# Mutating a minibinder against chlorite dismutase

The target is chlorite dismutase from Metallosphaera, possibly just one domain of it.

Target sequence: MEAYVFWHRRDPRVEREEYEKYLVRFHESFHRVKVHGFLFSTSYRVSGVTWMPPGDVYEDWYFIEDSGALDRLIEAVERDTRSVHDEVASLSLEGKGTLLALKAGQFIKQRRDVVTWFPKPRGVPYEKFYASLQVKGSLWRRLLALGPSPEFCMVNLEGIAMPSSIHVEREMVFPIP

Starting binder, 78 residues: MEEDEEEKRREKLMKKMDEVMDKLFKKYGISPELQKRFKSVFKFFLFLSRFFSKLSPEEAKELVKRFVERFVKDEQLR

The target's site combines strand residues, including Tyr4, Phe6, Tyr62, Leu144 and Leu146, with a helical stretch from Ser67 to Glu78. The binder meets it mainly through helices 2 and 3.

All structures, gains, losses and ties here are computed, not measured. Each variant is built from and compared with the reference, the best design so far.

## Variant 1

Problem: Are Arg10Ile, Val41Met and Leu48Ile together likely to make the binder stickier?

Solution: No, likely less sticky. On binder helix 2, Met41 loses the target's Tyr4, and Ile48 loses Tyr4 and Tyr62. Helix 1's Ile10 gives up only a glancing contact. Poorer fit against the tyrosines may be responsible, though no mutation is isolated.

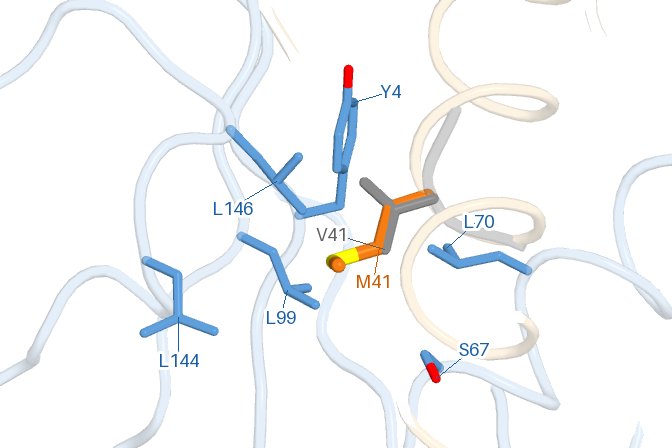
Val41Met near target Tyr4, Leu99 and Leu146, with the old side chain gray, the new orange and target residues blue. Only one of the repeated predictions is pictured each time, with dashes for its possible hydrogen bonds; the text follows the consensus of the predictions, so the two can differ.

## Variant 2

Problem: Is the Phe38Leu, Phe52Asn, Asp74Trp variant predicted to bind more tightly than the reference?

Solution: No, predicted binding is essentially unchanged. Leu38 keeps the target's Leu144 and Leu146, and Trp74 adds target Arg142. In the binder's loop, Asn52 abandons phenylalanine's extensive contacts around target Phe6 and Phe26. Either these are dispensable or other changes compensate.

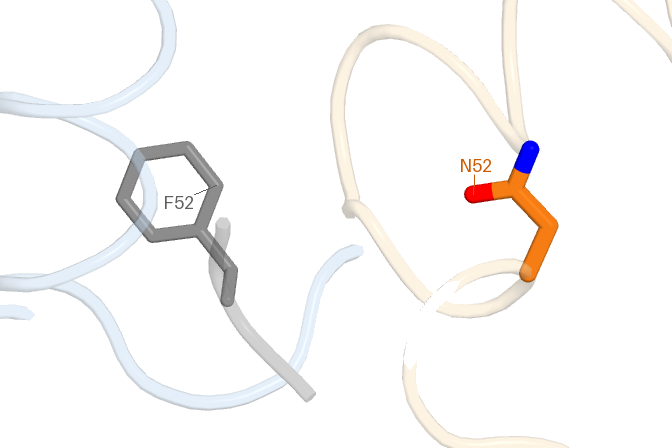
Phe52Asn, with the old binder laid onto the new pose and no target residue near enough to draw.

## Variant 3

Problem: For predicted binding, is the Phe38Val, Ser40Gln, Phe44Ile variant an upgrade or a downgrade?

Solution: A large downgrade, with no reliable placement on the target. The binder's Phe44 had nestled among target Tyr4, Tyr62, Leu70, Leu73 and Ile74. Isoleucine may underfill that hydrophobic pocket, but two other helix 2 contact residues also change.

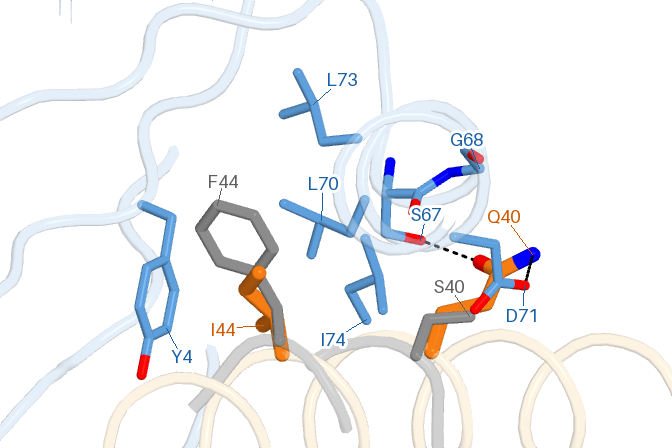
Phe44Ile and Ser40Gln near target Tyr4, Ser67, Asp71 and Ile74.

## Variant 4

Problem: If Phe45Tyr, Phe51Leu and Phe71Tyr were the only differences from the reference, would predicted binding remain the same?

Solution: Yes, about the same. Tyr45 adds a hydrogen bond to the target's Gly95 backbone, and Tyr71 keeps target Leu144. In the binder's loop, Leu51 lets go of target Phe26 and His85. Gains and losses may cancel.

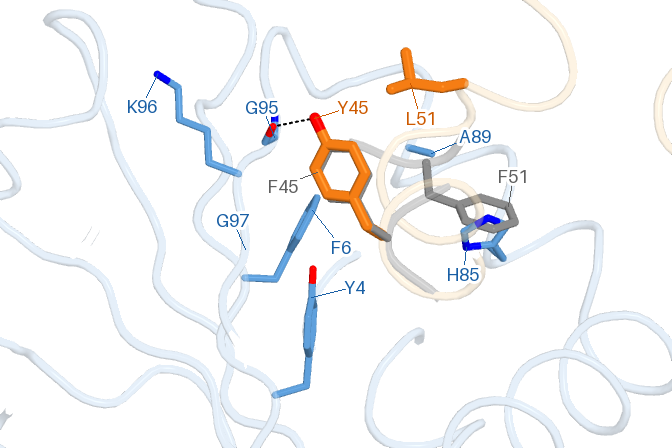
Phe45Tyr and Phe51Leu near target Phe6, His85, Gly95 and Lys96.

## Variant 5

Problem: In predicted binding, is the Arg37His, Phe45Ile, Phe67Met variant an improvement or a regression?

Solution: A regression. Shorter and mostly uncharged, His37 loses the salt bridge to target Glu2. Ile45 leaves target Phe6 and Lys96 for Tyr4 and Leu146, while Met67 retains Leu146. The lost charge pair or the missing ring at binder position 45 could each matter.

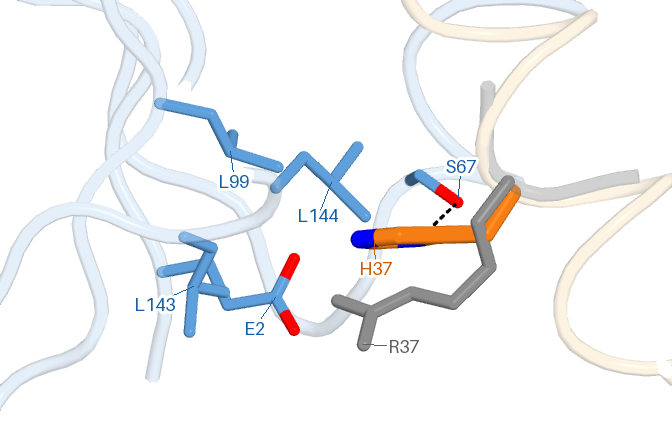
Arg37His near target Glu2, Ser67 and Leu144.

## Variant 6

Problem: What's the likely effect of Leu48Gln, Arg50Leu and Arg70Phe?

Solution: Likely no real change in binding, although the binder shifts. Gln48 hydrogen-bonds to target Tyr4 and Tyr62, whose hydroxyls may accommodate an amide in otherwise oily surroundings. Leu50 trades a salt bridge with target Glu78 for contacts around Ala89. Phe70 removes a positive charge near target Arg142 but loses a hydrogen bond to Gly147.

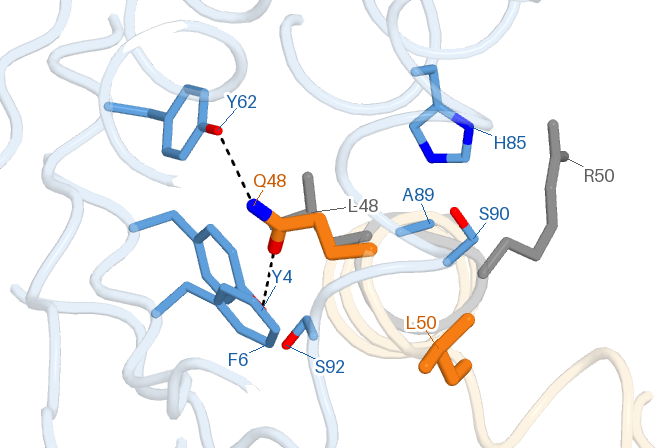
Leu48Gln and Arg50Leu near target Tyr4, Tyr62 and Ala89.

## Variant 7

Problem: Is Arg37Lys likely to make the binder stickier?

Solution: No, likely unchanged. Lysine preserves the salt bridge to target Glu2 and exchanges a hydrogen bond with Ser67 for contact with Leu99 and Leu144. Either long, positive side chain seems to serve.

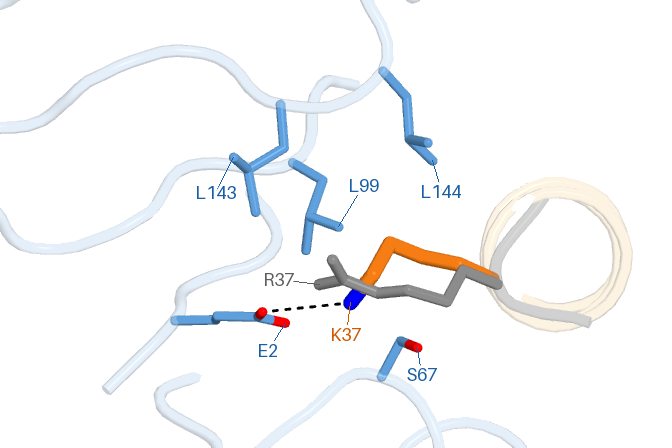
Arg37Lys near target Glu2, Leu99 and Leu144.

## Variant 8

Problem: Is the Arg10Asn, Lys43Gln, Phe44Ala variant predicted to bind more tightly than the reference?

Solution: No; predicted binding is far weaker, and no dependable arrangement emerges. The binder's Arg10 and Lys43 had only grazed the target. That leaves Phe44Ala as the main suspect, since a methyl group cannot fill the ring's pocket.

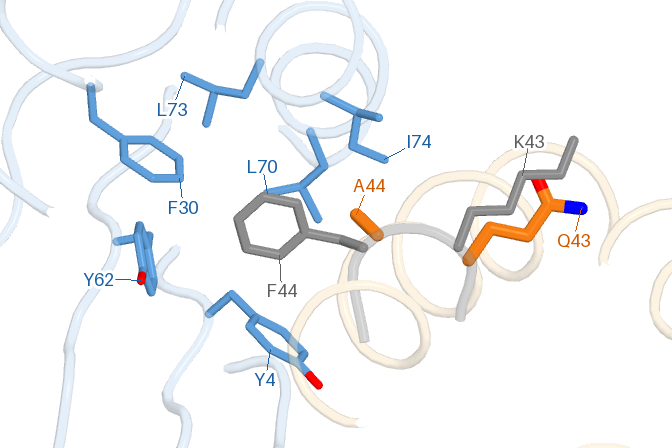
Phe44Ala and Lys43Gln, laid onto the earlier design's pose, near target Tyr4, Tyr62 and Ile74.

## Variant 9

Problem: For predicted binding, is Leu48Phe an upgrade or a downgrade?

Solution: A downgrade. The ring still meets target Phe6, Phe26 and Tyr62 but loses Tyr4, which both leucine and glutamine reach. The binder's nearby Phe44 and Phe51 also shed contacts. Shape apparently matters more here than added hydrophobic bulk.

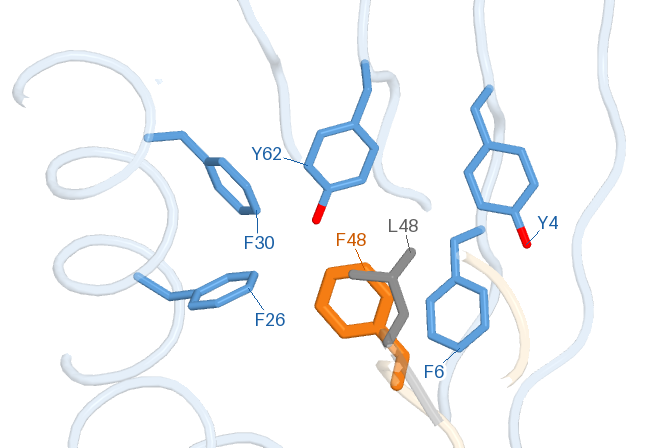
Leu48Phe among target Tyr4, Phe6, Phe26 and Tyr62.

## Variant 10

Problem: If Arg37Lys, Ser40His and Arg50Gly were the only differences from the reference, would predicted binding remain the same?

Solution: No, it would increase, so this becomes the reference, with all three mutations carried forward. Serine had hydrogen-bonded to target Asp71; His40 instead bonds to Ser67 and the Ser67 and Gly68 backbone, while the binder's Lys43 pairs with Asp71. Gly50 gives up the salt bridge to target Glu78. Lys37 alone was neutral, so histidine's polar ring plausibly helps, but it is not separated from Gly50.

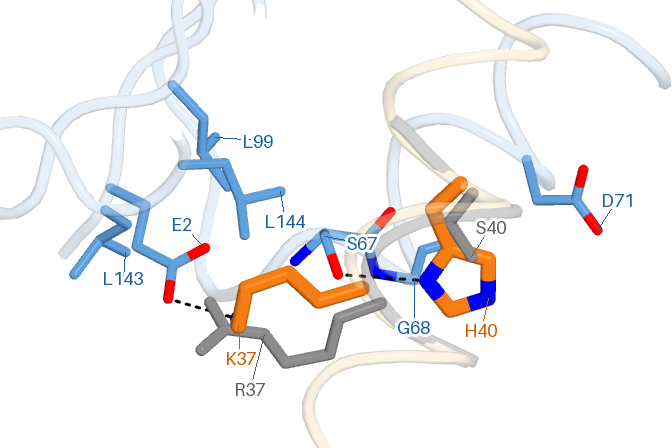
Ser40His and Arg37Lys near target Glu2, Ser67, Gly68 and Asp71.

## Variant 11

Problem: In predicted binding, is Phe38Met an improvement or a regression?

Solution: Neither; it performs on par. Flexible, hydrophobic methionine rests against target Leu144, whereas this reference's phenylalanine touches Leu146. The binder's Lys43 loses its salt bridge with no evident net cost.

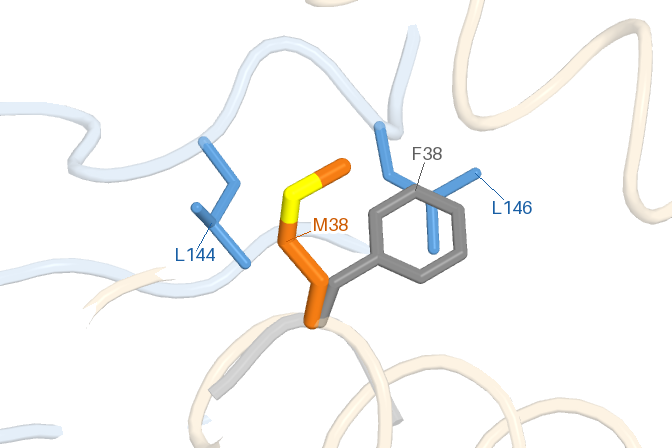
Phe38Met beside target Leu144 and Leu146.

## Variant 12

Problem: What's the likely effect of Phe67Ile?

Solution: Likely no real change in binding. On binder helix 3, isoleucine covers target Leu146 as phenylalanine does, suggesting that this contact needs no aromatic ring in the present reference.

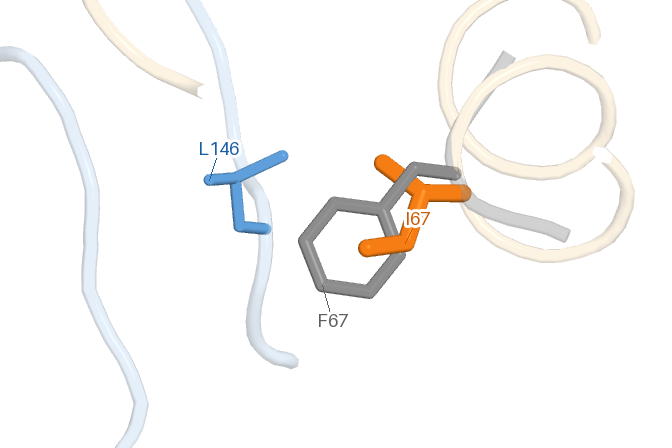
Phe67Ile beside target Leu146.

## Variant 13

Problem: Are Phe38Trp, Arg70Trp and Asp74Leu together likely to make the binder stickier?

Solution: No, likely far less sticky. All three touch the target's strand from Leu144 to Leu146. However, Trp70 forfeits the hydrogen bond to target Gly147, and Leu74 loses this reference's salt bridge to target Arg142. Lost polar pairing or crowding by the tryptophans could be responsible.

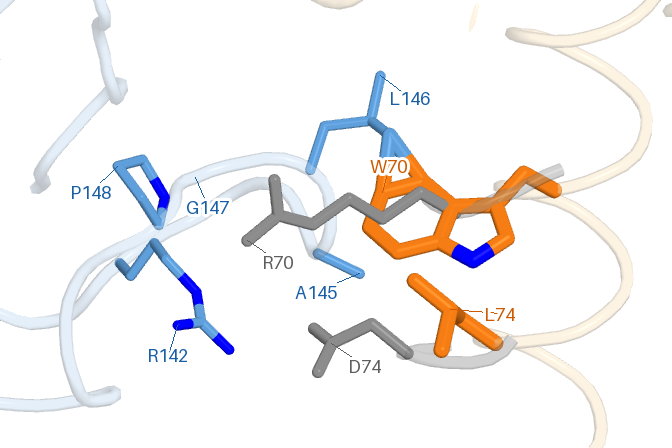
Arg70Trp and Asp74Leu near target Arg142, Ala145 and Gly147.

## Variant 14

Problem: Is the Phe71Tyr variant predicted to bind more tightly than the reference?

Solution: Yes, it is predicted to bind more tightly, and it becomes the reference. Either ring lies against target Leu144, and the hydroxyl shows no hydrogen bond to the target. Elsewhere, the binder's Glu3 pairs with target Arg82, and its Phe38 moves from Leu146 to Leu144. The contacts do not clearly explain the gain, which was absent when this mutation accompanied others in variant 4.

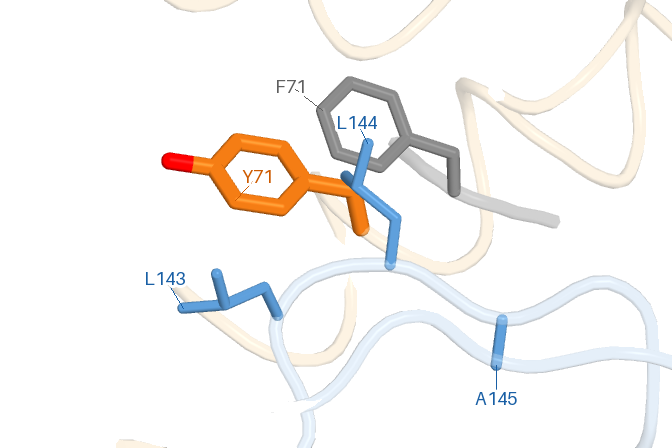
Phe71Tyr near target Leu143, Leu144 and Ala145.

## Variant 15

Problem: For predicted binding, is the Phe67Ile, Tyr71Trp, Asp74Leu variant an upgrade or a downgrade?

Solution: A downgrade. Trp71 keeps target Leu144, but Ile67 reaches only Leu146, where phenylalanine now also spans Leu144 and Ala145. Uncharged Leu74 again loses the salt bridge to target Arg142. The cost cannot be assigned to one mutation.

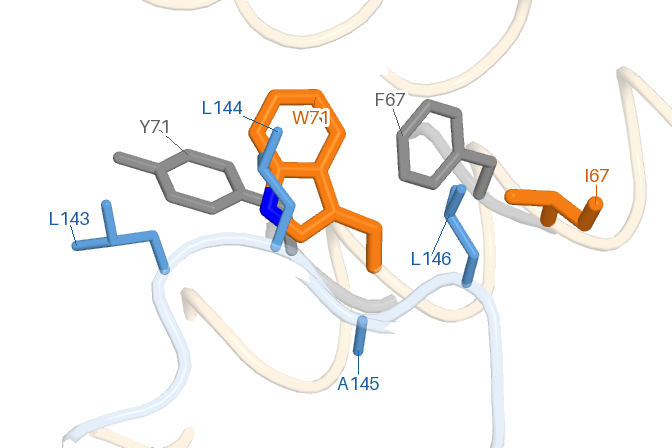
Phe67Ile and Tyr71Trp along target Leu144, Ala145 and Leu146.

## Variant 16

Problem: If His40Tyr, Phe44Tyr and Lys54Tyr were the only differences from the reference, would predicted binding remain the same?

Solution: No, it would fall sharply, leaving the binder's position uncertain. Tyr44 may force a hydroxyl into a snug hydrophobic pocket, and Tyr40 may be unable to reproduce histidine's hydrogen bonds. Lys54, in the binder's loop, had only brushed the target.

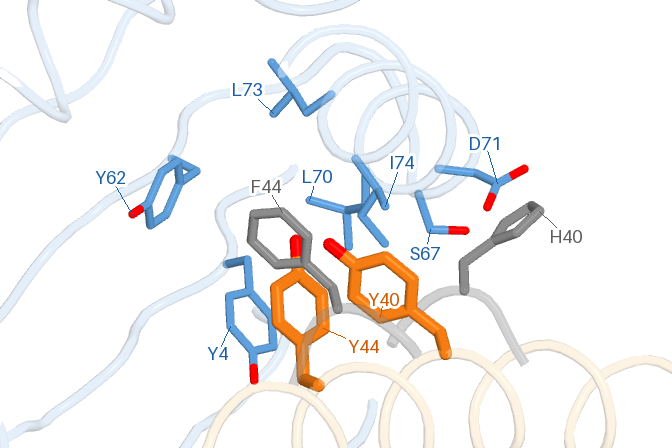
Phe44Tyr and His40Tyr, laid onto the earlier design's pose, near target Tyr62, Ser67 and Leu70.

## Variant 17

Problem: In predicted binding, is Phe45Tyr an improvement or a regression?

Solution: Neither; it performs on par. Tyrosine keeps the ring's contacts, including target Phe6 and Lys96, and hydrogen-bonds to the Gly95 backbone. That bond may merely repay the cost of taking the hydroxyl out of water. The binder's Glu3 also loses its salt bridge.

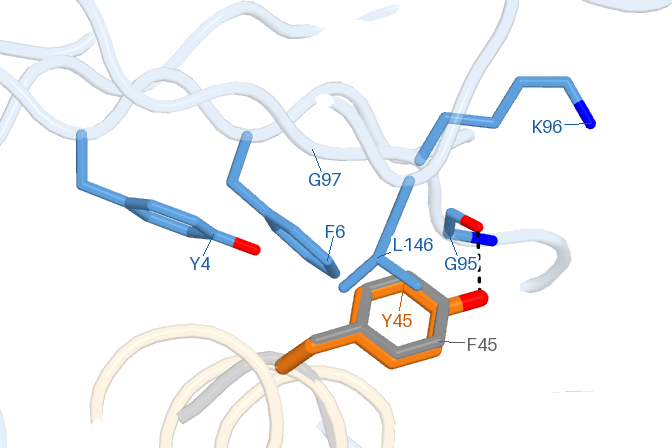
Phe45Tyr near target Phe6, Gly95, Lys96 and Leu146.

## Variant 18

Problem: What's the likely effect of Phe38Leu?

Solution: Likely a large loss in binding. Leucine keeps target Leu144 and adds Leu146, while the binder's Lys43 loses target Asp71 and Ile74, and its Phe45 loses Leu146. These changes explain the size poorly, since Lys43 also lets go in the neutral variant 11. Leu38 was tolerated in variant 2, so its effect seems to depend on the surrounding sequence.

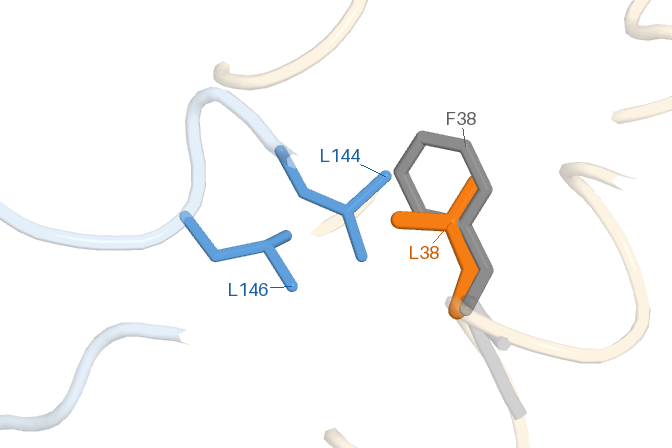
Phe38Leu beside target Leu144 and Leu146.

## The final design

The best design is variant 14, carrying Arg37Lys, Ser40His, Arg50Gly and Phe71Tyr. Its predicted binding is far better than the starting binder's, and its interface is modelled with confidence.

Final sequence: MEEDEEEKRREKLMKKMDEVMDKLFKKYGISPELQKKFKHVFKFFLFLSGFFSKLSPEEAKELVKRFVERYVKDEQLR

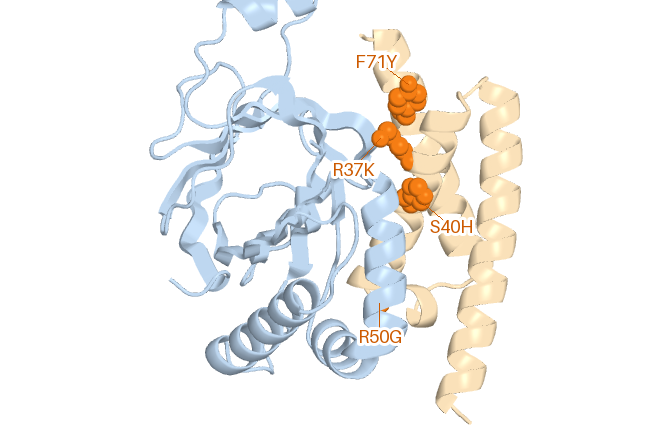
The final complex, with the target pale blue, the binder pale orange and side chains that differ from the start as orange spheres.

## What this target wants

The predictions favor a hydrophobic face on binder helix 2. Phe44 fills the pocket lined by target Tyr4, Tyr62 and Leu70; every variant replacing it fares far worse, though each carries other mutations. Beside it, the favored arrangement keeps Val41, phenylalanine or tyrosine at 45, and Leu48, where glutamine is tolerated in one combination.

Around that core, the predictions favor polar partners: binder Lys37 or Arg37 for target Glu2, binder His40 for target Ser67 and Gly68, and binder Asp74 for target Arg142. The binder's Phe38, Phe67 and Tyr71 cover the target's Leu144 strand, with Tyr71 the only mutation predicted to help on its own. Binder loop positions 50 to 52 appear more forgiving.

The predictions argue against replacing binder Phe44, enlarging Leu48 to phenylalanine, putting leucine at 38 in the final design, or swapping several of helix 3's polar residues for bulky hydrophobic ones. A substitution tolerated in one reference needs checking again in the next.